# Mutating a Minibinder Against a CID Domain-Containing Protein

The target is a CID domain-containing protein from Tubulinosematidae.

Target sequence: MKTISKEYLLTSFKLLSLTQREMQTLSLYILTNKIYYDDILECYYFVYNKSGIFHKLLLYYLANEIFQNEKKYQSQLYKQLREFVCKYFYDDFESSKKCIDLHKKYIELKNVWITKQIYENKELTSKSINETL

Starting binder sequence: EERVSKKEFLNSLRFIRDYGKREGRKALFKRASSLMKSVKKGKFKSISWEEYSRRLRRFIEKGLEEDEEQ

Folding the sequences together gives this model.
Amino acid sequence: MKTISKEYLLTSFKLLSLTQREMQTLSLYILTNKIYYDDILECYYFVYNKSGIFHKLLLYYLANEIFQNEKKYQSQLYKQLREFVCKYFYDDFESSKKCIDLHKKYIELKNVWITKQIYENKELTSKSINETL
Amino acid sequence: EERVSKKEFLNSLRFIRDYGKREGRKALFKRASSLMKSVKKGKFKSISWEEYSRRLRRFIEKGLEEDEEQ
């Protein structure tokens, strides 16, 4: 059974930084191996769930790289990551309001996603009440 | 044992080559094109997934680094 190295992915997601070259290197590696989206996303979700609000923003920046490259292909990597991000972004966006500089970055990302038609505004400003009840 | 075929490796390099051309990354494009030629004429049938992953990461990083320096 073919699989991607989860140890490398976990380490890379945990150590993700704002360095543009590191972000681009990891994103291109993921895009090149997108047929292994199940393993990639398992690692992404694991690190996301253990991350604080600042690191979650870095993971959203990585997701943005994937969205902008994969929207035209409608790949499973794109579809599943888009669904995950849509489910949790509102809560993180609201939580980021506690730090003005951080919240500004969340606003900028939200606007990019609306402008690029990755999401509609209502998808990013509403929370699924059914999932919390 | 997890292995990557010659065909699979070439497909990954083709993706990187096409990405380099689309994004204006000249070093990445040139390095991917060159490596594809070498792999096509090479003797290997497959490489381990670990070696593939390591080579691919290093390859991408070096190509992006060279493009930043130019």

Every structure and every change in binding described here is computed, not measured.

## 1. Tyr52 and Glu68

The first design puts methionine in place of the binder's Tyr52 and isoleucine in place of Glu68, both in helix 3. The tyrosine hydrogen-bonds to target Asn33, and the glutamate forms a salt bridge with target Arg21. Against the target, these mutations make for a far worse predicted binder. No reliable bound arrangement emerges. Neither new side chain can reproduce the old polar interaction, and either loss may matter. The starting design remains the incumbent, the best so far.

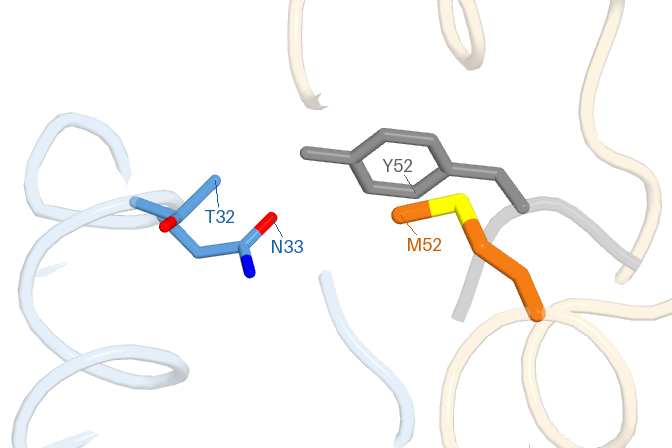
Methionine (orange) in place of Tyr52 (gray), with target Thr32 and Asn33 (blue). In every panel, a dashed line is a polar contact in that particular model; only those that persist from model to model count as bonds in the text.

## 2. Trp49 and Ser53

Alanine takes the place of Trp49, which lies against target Thr3, Ile4 and Tyr36 and hydrogen-bonds to the Thr3 backbone. Asparagine replaces Ser53, which hydrogen-bonds to target Tyr29. With these helix 3 mutations, the binder's predicted hold tightens.

Ala49 only grazes Thr3, but Asn53 takes over the backbone bond, keeps the bond to Tyr29 and reaches target Ser5. Binder Tyr52 also settles against Thr3. Removing the bulky ring may let the amide engage the target's N-terminal loop. This design becomes the incumbent.

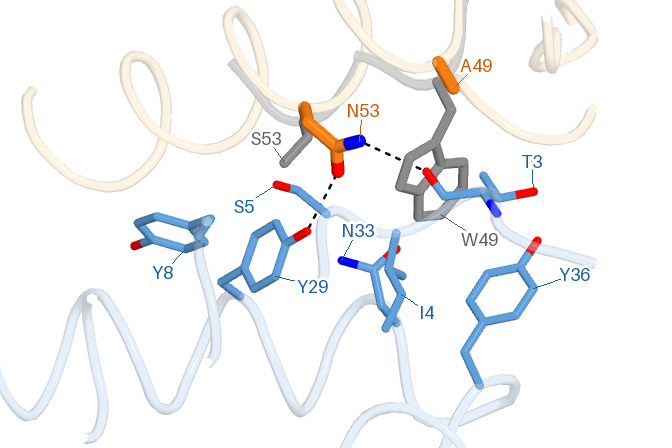
Alanine at 49 and asparagine at 53, with target Thr3, Ile4, Ser5, Tyr29 and Tyr36.

## 3. Asn11 and Glu23

In helix 1, alanine replaces Asn11, which has no steady target contact, and lysine replaces Glu23, which brushes target Asn69. Predicted binding improves. Lys23 hydrogen-bonds to Asn69, while Ala11 stays out of the interface. The new bond is a plausible cause, though alanine could also stabilize the helix. Both mutations are carried forward in the new incumbent.

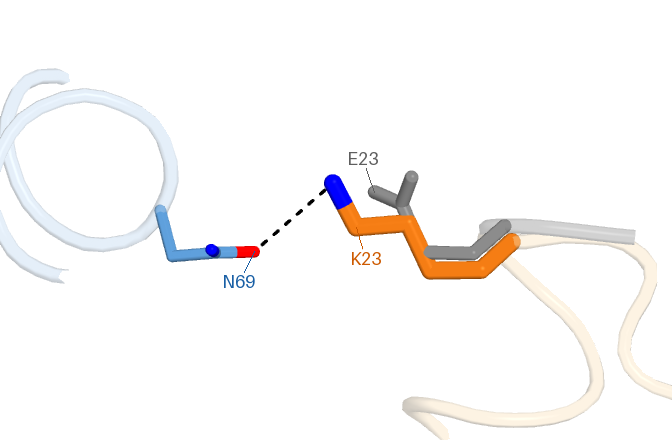
Lysine in place of Glu23, with target Asn69.

## 4. Phe15 and Gly20

Aspartate replaces Phe15, whose ring rests on target Leu28, Leu31 and Thr32, and alanine replaces Gly20, which makes no lasting contact. Both sit in helix 1. The result is a large loss in predicted affinity.

Asp15 scarcely reaches Thr32, and Ala20 remains uninvolved. Binder Leu56 loses Thr32, although Val4 and Leu64 pick up target Thr3 and Arg21, respectively. A short, charged side chain probably covers the leucine patch poorly.

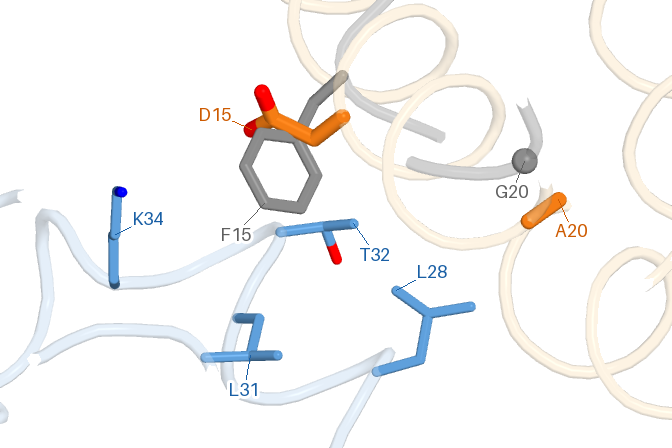
Aspartate at 15 and alanine at 20, with target Leu28, Leu31, Thr32 and Lys34.

## 5. Phe15 and Leu28

Here tryptophan replaces Phe15 on the same patch, and alanine replaces the binder's own Leu28, a helix 2 residue that only skims target Leu28. In this variant, the binder's predicted hold is far weaker. The modelling finds no dependable pose. The larger ring may not fit, or shortening the leucine may undermine the binder's fold.

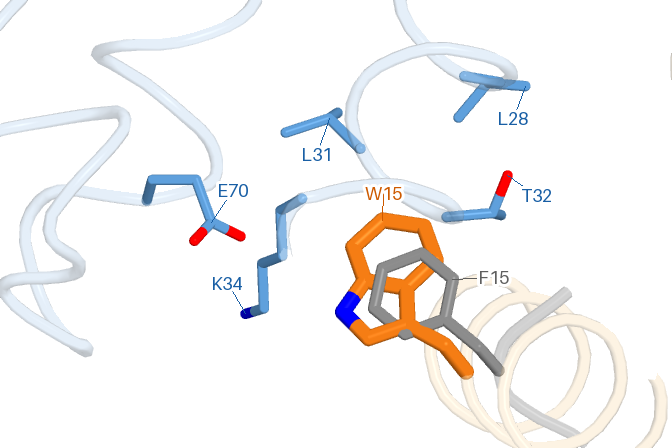
Tryptophan in place of Phe15, with target Leu28, Leu31, Thr32, Lys34 and Glu70.

## 6. Glu2 and Ala49

Phenylalanine replaces Glu2, a loop residue lying against target Met1 and Lys2, and tryptophan returns in place of Ala49, which in the incumbent rests on target Thr3. The pair makes for a much poorer predicted binder.

Phe2 keeps the same neighbours, and binder Glu8 gains a salt bridge to target Lys2. Trp49 contacts Lys2, Thr3 and Tyr36 and reclaims the Thr3 backbone bond, which Asn53 loses. Tryptophan and asparagine appear to compete for that site, though Phe2 may share the blame.

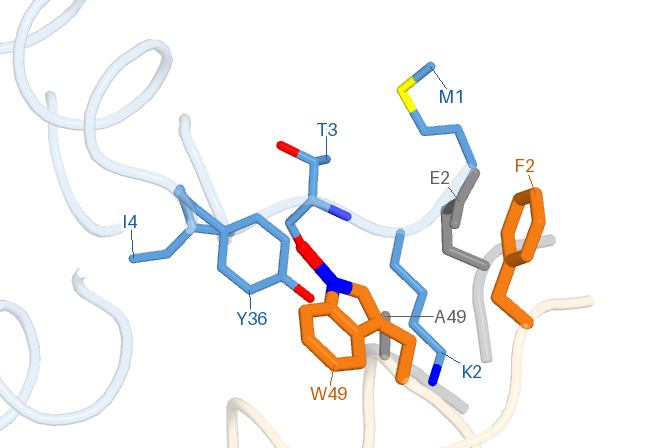
Tryptophan at 49 and phenylalanine at 2, with target Met1, Lys2, Thr3, Ile4 and Tyr36.

## 7. Tyr19 and Asn53

Lysine replaces Tyr19, which leans on target Leu28 from helix 1. Glutamine replaces Asn53, the hydrogen-bond partner of target Tyr29 and the Thr3 backbone. With these mutations, the predicted hold loosens sharply.

Lys19 still touches Leu28 and adds a bond to target Asn69. Gln53 lies against target Ile4 and Tyr29 and bonds to the Ser5 backbone, giving up both of asparagine's bonds. The longer amide may be out of register, and lysine may cover leucine less well than a ring does.

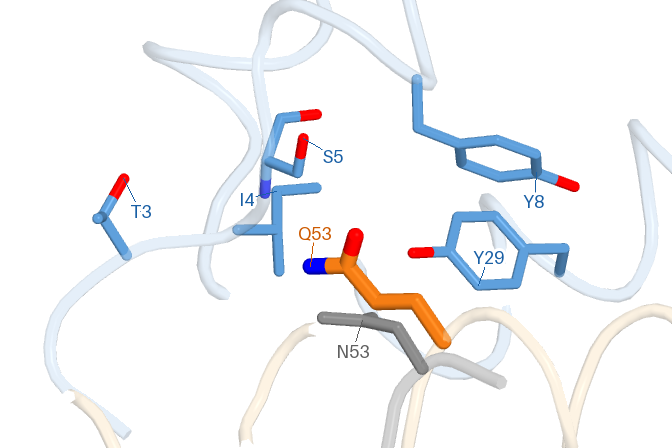
Glutamine in place of Asn53, with target Thr3, Ile4, Ser5, Tyr8 and Tyr29.

## 8. Tyr19 and Glu65

Phenylalanine replaces Tyr19 beside target Leu28, and methionine replaces Glu65, a helix 3 residue that lies along target Arg21 and pairs with its charge. Predicted binding holds about level. Phe19 and Met65 keep the packing, but the salt bridge goes. The hydroxyl and this charge both seem dispensable, perhaps because Glu68 is still available to Arg21. The incumbent stays.

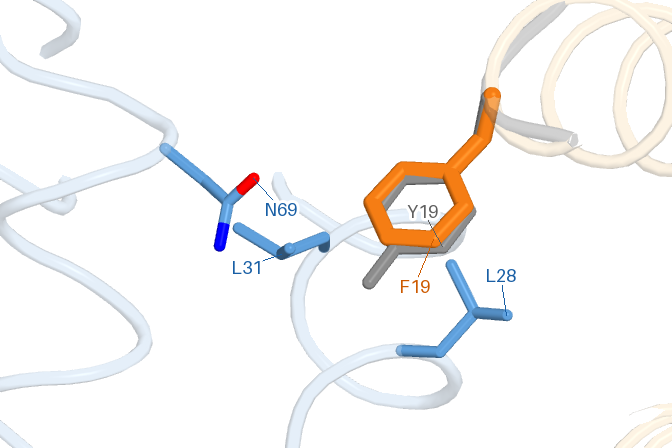
Phenylalanine in place of Tyr19, with target Leu28, Leu31 and Asn69.

## 9. Glu2 and Arg25

Two loop residues change: serine replaces Glu2, next to target Met1 and Lys2, and valine replaces Arg25, which hydrogen-bonds to target Gln24. There is essentially no change in predicted affinity. Ser2 makes only glancing contact and Val25 none that lasts, while binder Leu64 gains target Arg21. The lost contacts probably contribute little, or are offset. Neither mutation is kept.

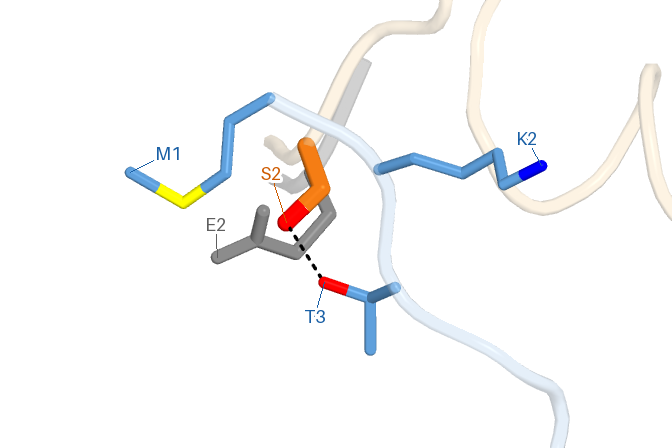
Serine in place of Glu2, with target Met1, Lys2 and Thr3.

## 10. Arg22 and Leu64

Tyrosine replaces Arg22, a helix 1 residue close to the like charge of target Lys72. Lysine replaces Leu64, which sits against target Gln24 and Thr25 from helix 3. The variant's predicted hold is much weaker, and its placement on the target is uncertain. Any relief of repulsion at 22 may be outweighed by trading nonpolar packing at 64 for a positive charge near target Arg21.

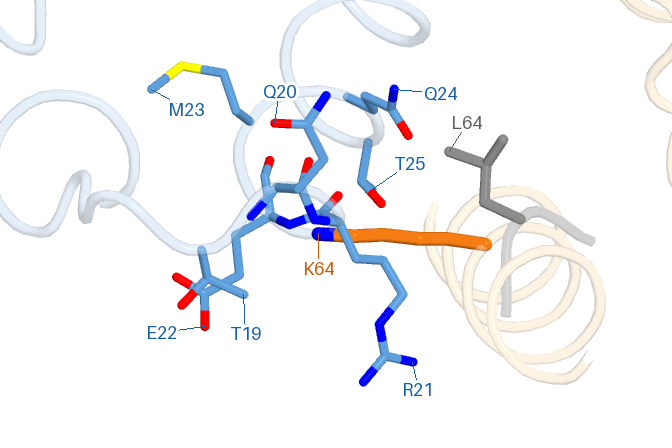
Lysine in place of Leu64, laid onto the incumbent's pose, with target residues Thr19 through Thr25.

## 11. Phe15 and Tyr19

Asparagine replaces Phe15 over the target's leucine patch, and phenylalanine replaces Tyr19 beside target Leu28. Together they make for a far worse predicted binder. No trustworthy pose is found. Since Phe19 is tolerated in design 8, suspicion falls on Asn15, which is small and polar for so hydrophobic a surface.

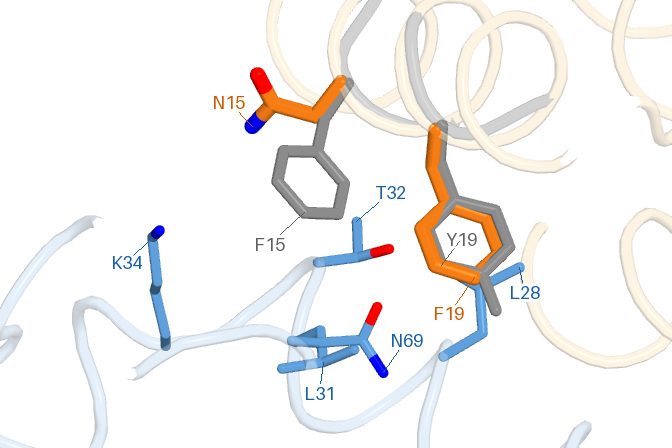
Phenylalanine at 19 and asparagine at 15, laid onto the incumbent's pose, with target Leu28, Leu31, Thr32, Lys34 and Asn69.

## 12. Ser12 and Glu65

Glutamine replaces Ser12, which brushes target Thr32 from helix 1, and serine replaces Glu65, the salt-bridge partner of target Arg21. The predicted hold loosens greatly. Gln12 now presses on Thr32, while Ser65 hardly reaches Arg21. Given that methionine is tolerated at 65, length may matter more there than charge, although crowding by Gln12 is also possible.

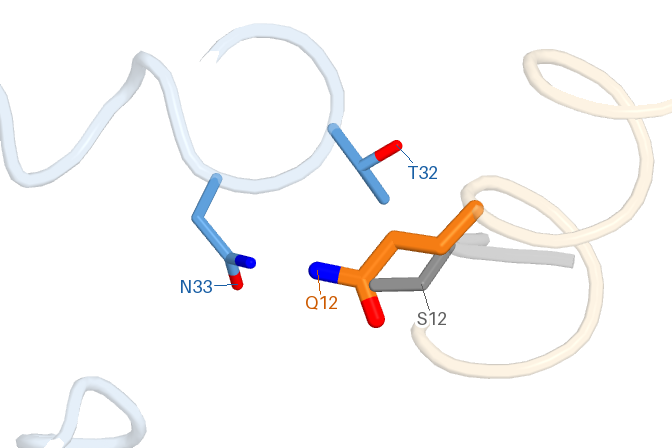
Glutamine in place of Ser12, with target Thr32 and Asn33.

## 13. Ile16 and Arg22

Leucine replaces Ile16, which contacts target Leu28 and Thr32 from helix 1, and isoleucine replaces Arg22 near target Lys72. Predicted binding worsens greatly.

Leu16 loses Thr32, and the neighbouring Phe15 loses target Leu28. Ile22 has no steady contact, while binder Glu61 gains target Thr25. Isoleucine's branching at 16 may help seat the hydrophobic cluster, but the change at 22 could also be costly.

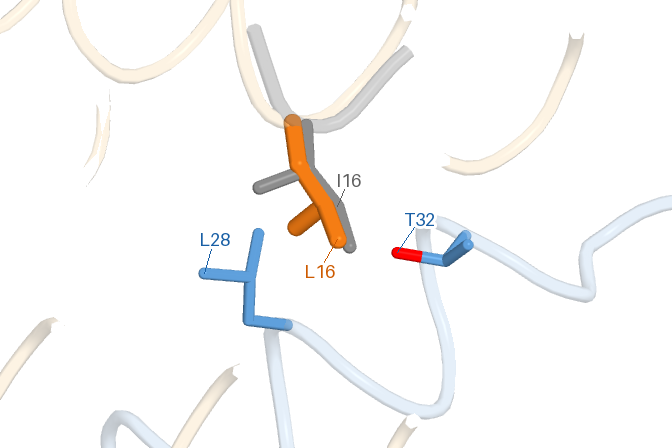
Leucine in place of Ile16, with target Leu28 and Thr32.

## 14. Phe15 and Asn53

Leucine replaces Phe15 on the leucine patch, and arginine replaces Asn53 between target Thr3 and Tyr29. The outcome is a steep loss in predicted affinity, with no well-defined complex. Leucine may lack the ring's breadth, and arginine may be too long for the space that asparagine fills.

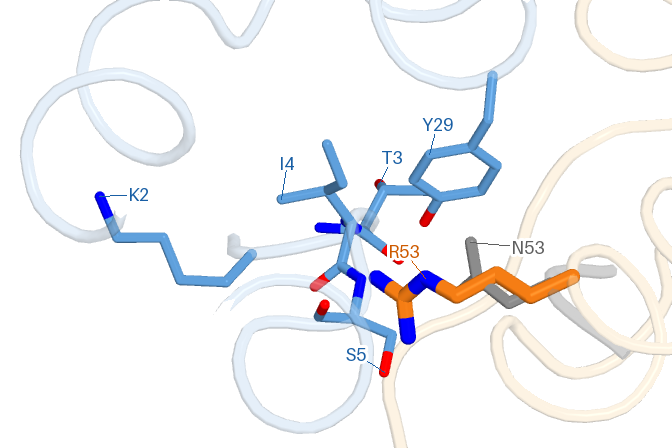
Arginine in place of Asn53, laid onto the incumbent's pose, with target Lys2, Thr3, Ile4, Ser5 and Tyr29.

## 15. Arg22 and Leu64

Phenylalanine replaces Arg22 near target Lys72, and lysine again replaces Leu64 beside target Gln24 and Thr25. The predicted hold is far weaker, and no convincing pose appears. Lys64 is shared with design 10, but every replacement of Arg22 also accompanies a large predicted loss, so the causes cannot be separated.

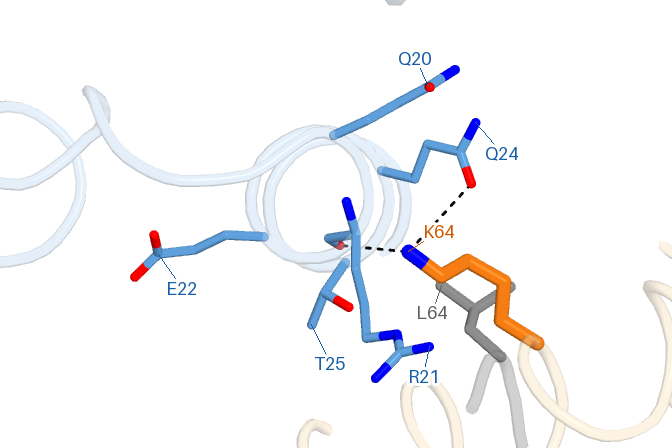
Lysine in place of Leu64, with target Gln20, Arg21, Glu22, Gln24 and Thr25.

## 16. Phe15 and Lys23

Lysine replaces Phe15 over target Leu28, Leu31 and Thr32, and glutamine replaces Lys23, which hydrogen-bonds to target Asn69. These mutations make for a much worse predicted binder.

Lys15 touches Thr32 and bonds to its backbone but leaves both leucines, and Gln23 only skims Asn69. Binder Val4 gains target Thr3. The new contacts apparently cannot repay the lost hydrophobic cover and the lost bond.

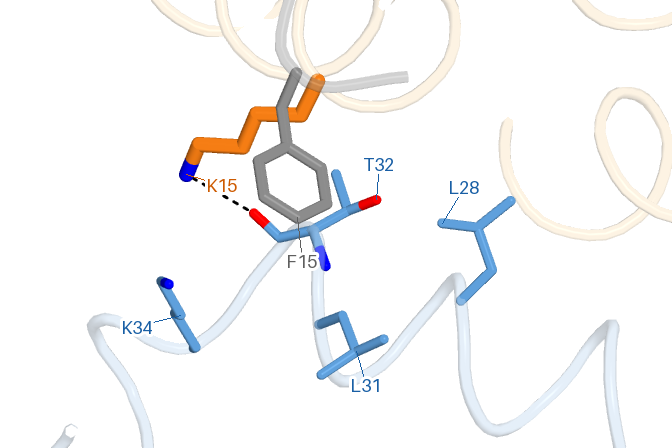
Lysine in place of Phe15, with target Leu28, Leu31, Thr32 and Lys34.

## What the target wants

The best overall is design 3, which carries Ala11, Lys23, Ala49 and Asn53 and is predicted to bind far better than the starting design, with a confidently modelled interface.

Final binder sequence: EERVSKKEFLASLRFIRDYGKRKGRKALFKRASSLMKSVKKGKFKSISAEEYNRRLRRFIEKGLEEDEEQ

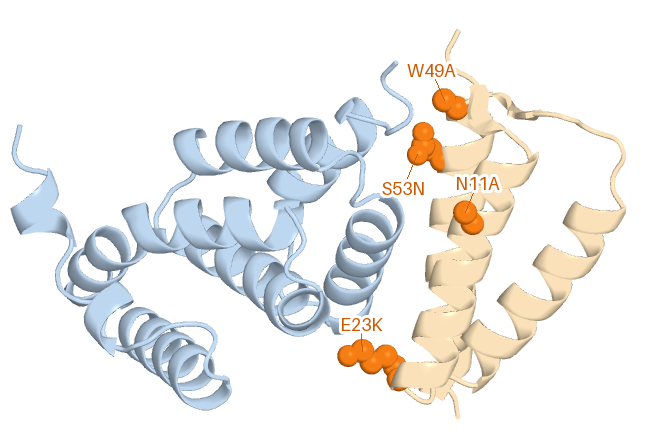
The final complex, with the target pale blue, the binder pale orange and the side chains that differ from the start as orange spheres.

The predictions favor hydrophobic cover for the target helix running from Gln24 to Thr32. Binder helix 1 supplies Phe15, Ile16 and an aromatic ring at 19, while helix 3 supplies Leu56, Ile60 and Leu64. Mutations come in pairs throughout, so each positional preference is an inference.

Around this core, they favor polar side chains of suitable reach: Asn53 for the target's Thr3 backbone and Tyr29, with a small neighbour at 49; Lys23 for target Asn69; and Tyr52 for target Asn33. Target Arg21 appears to suit glutamate at 68 and a long side chain, not necessarily charged, at 65. The binder's loop contacts at 2 and 25 seem less important.

The changes to avoid, on these predictions, are replacing Phe15, lengthening Asn53, restoring tryptophan beside it and putting lysine at 64. Removing Arg22 also shows no predicted benefit in any pairing tried, despite the like charge nearby.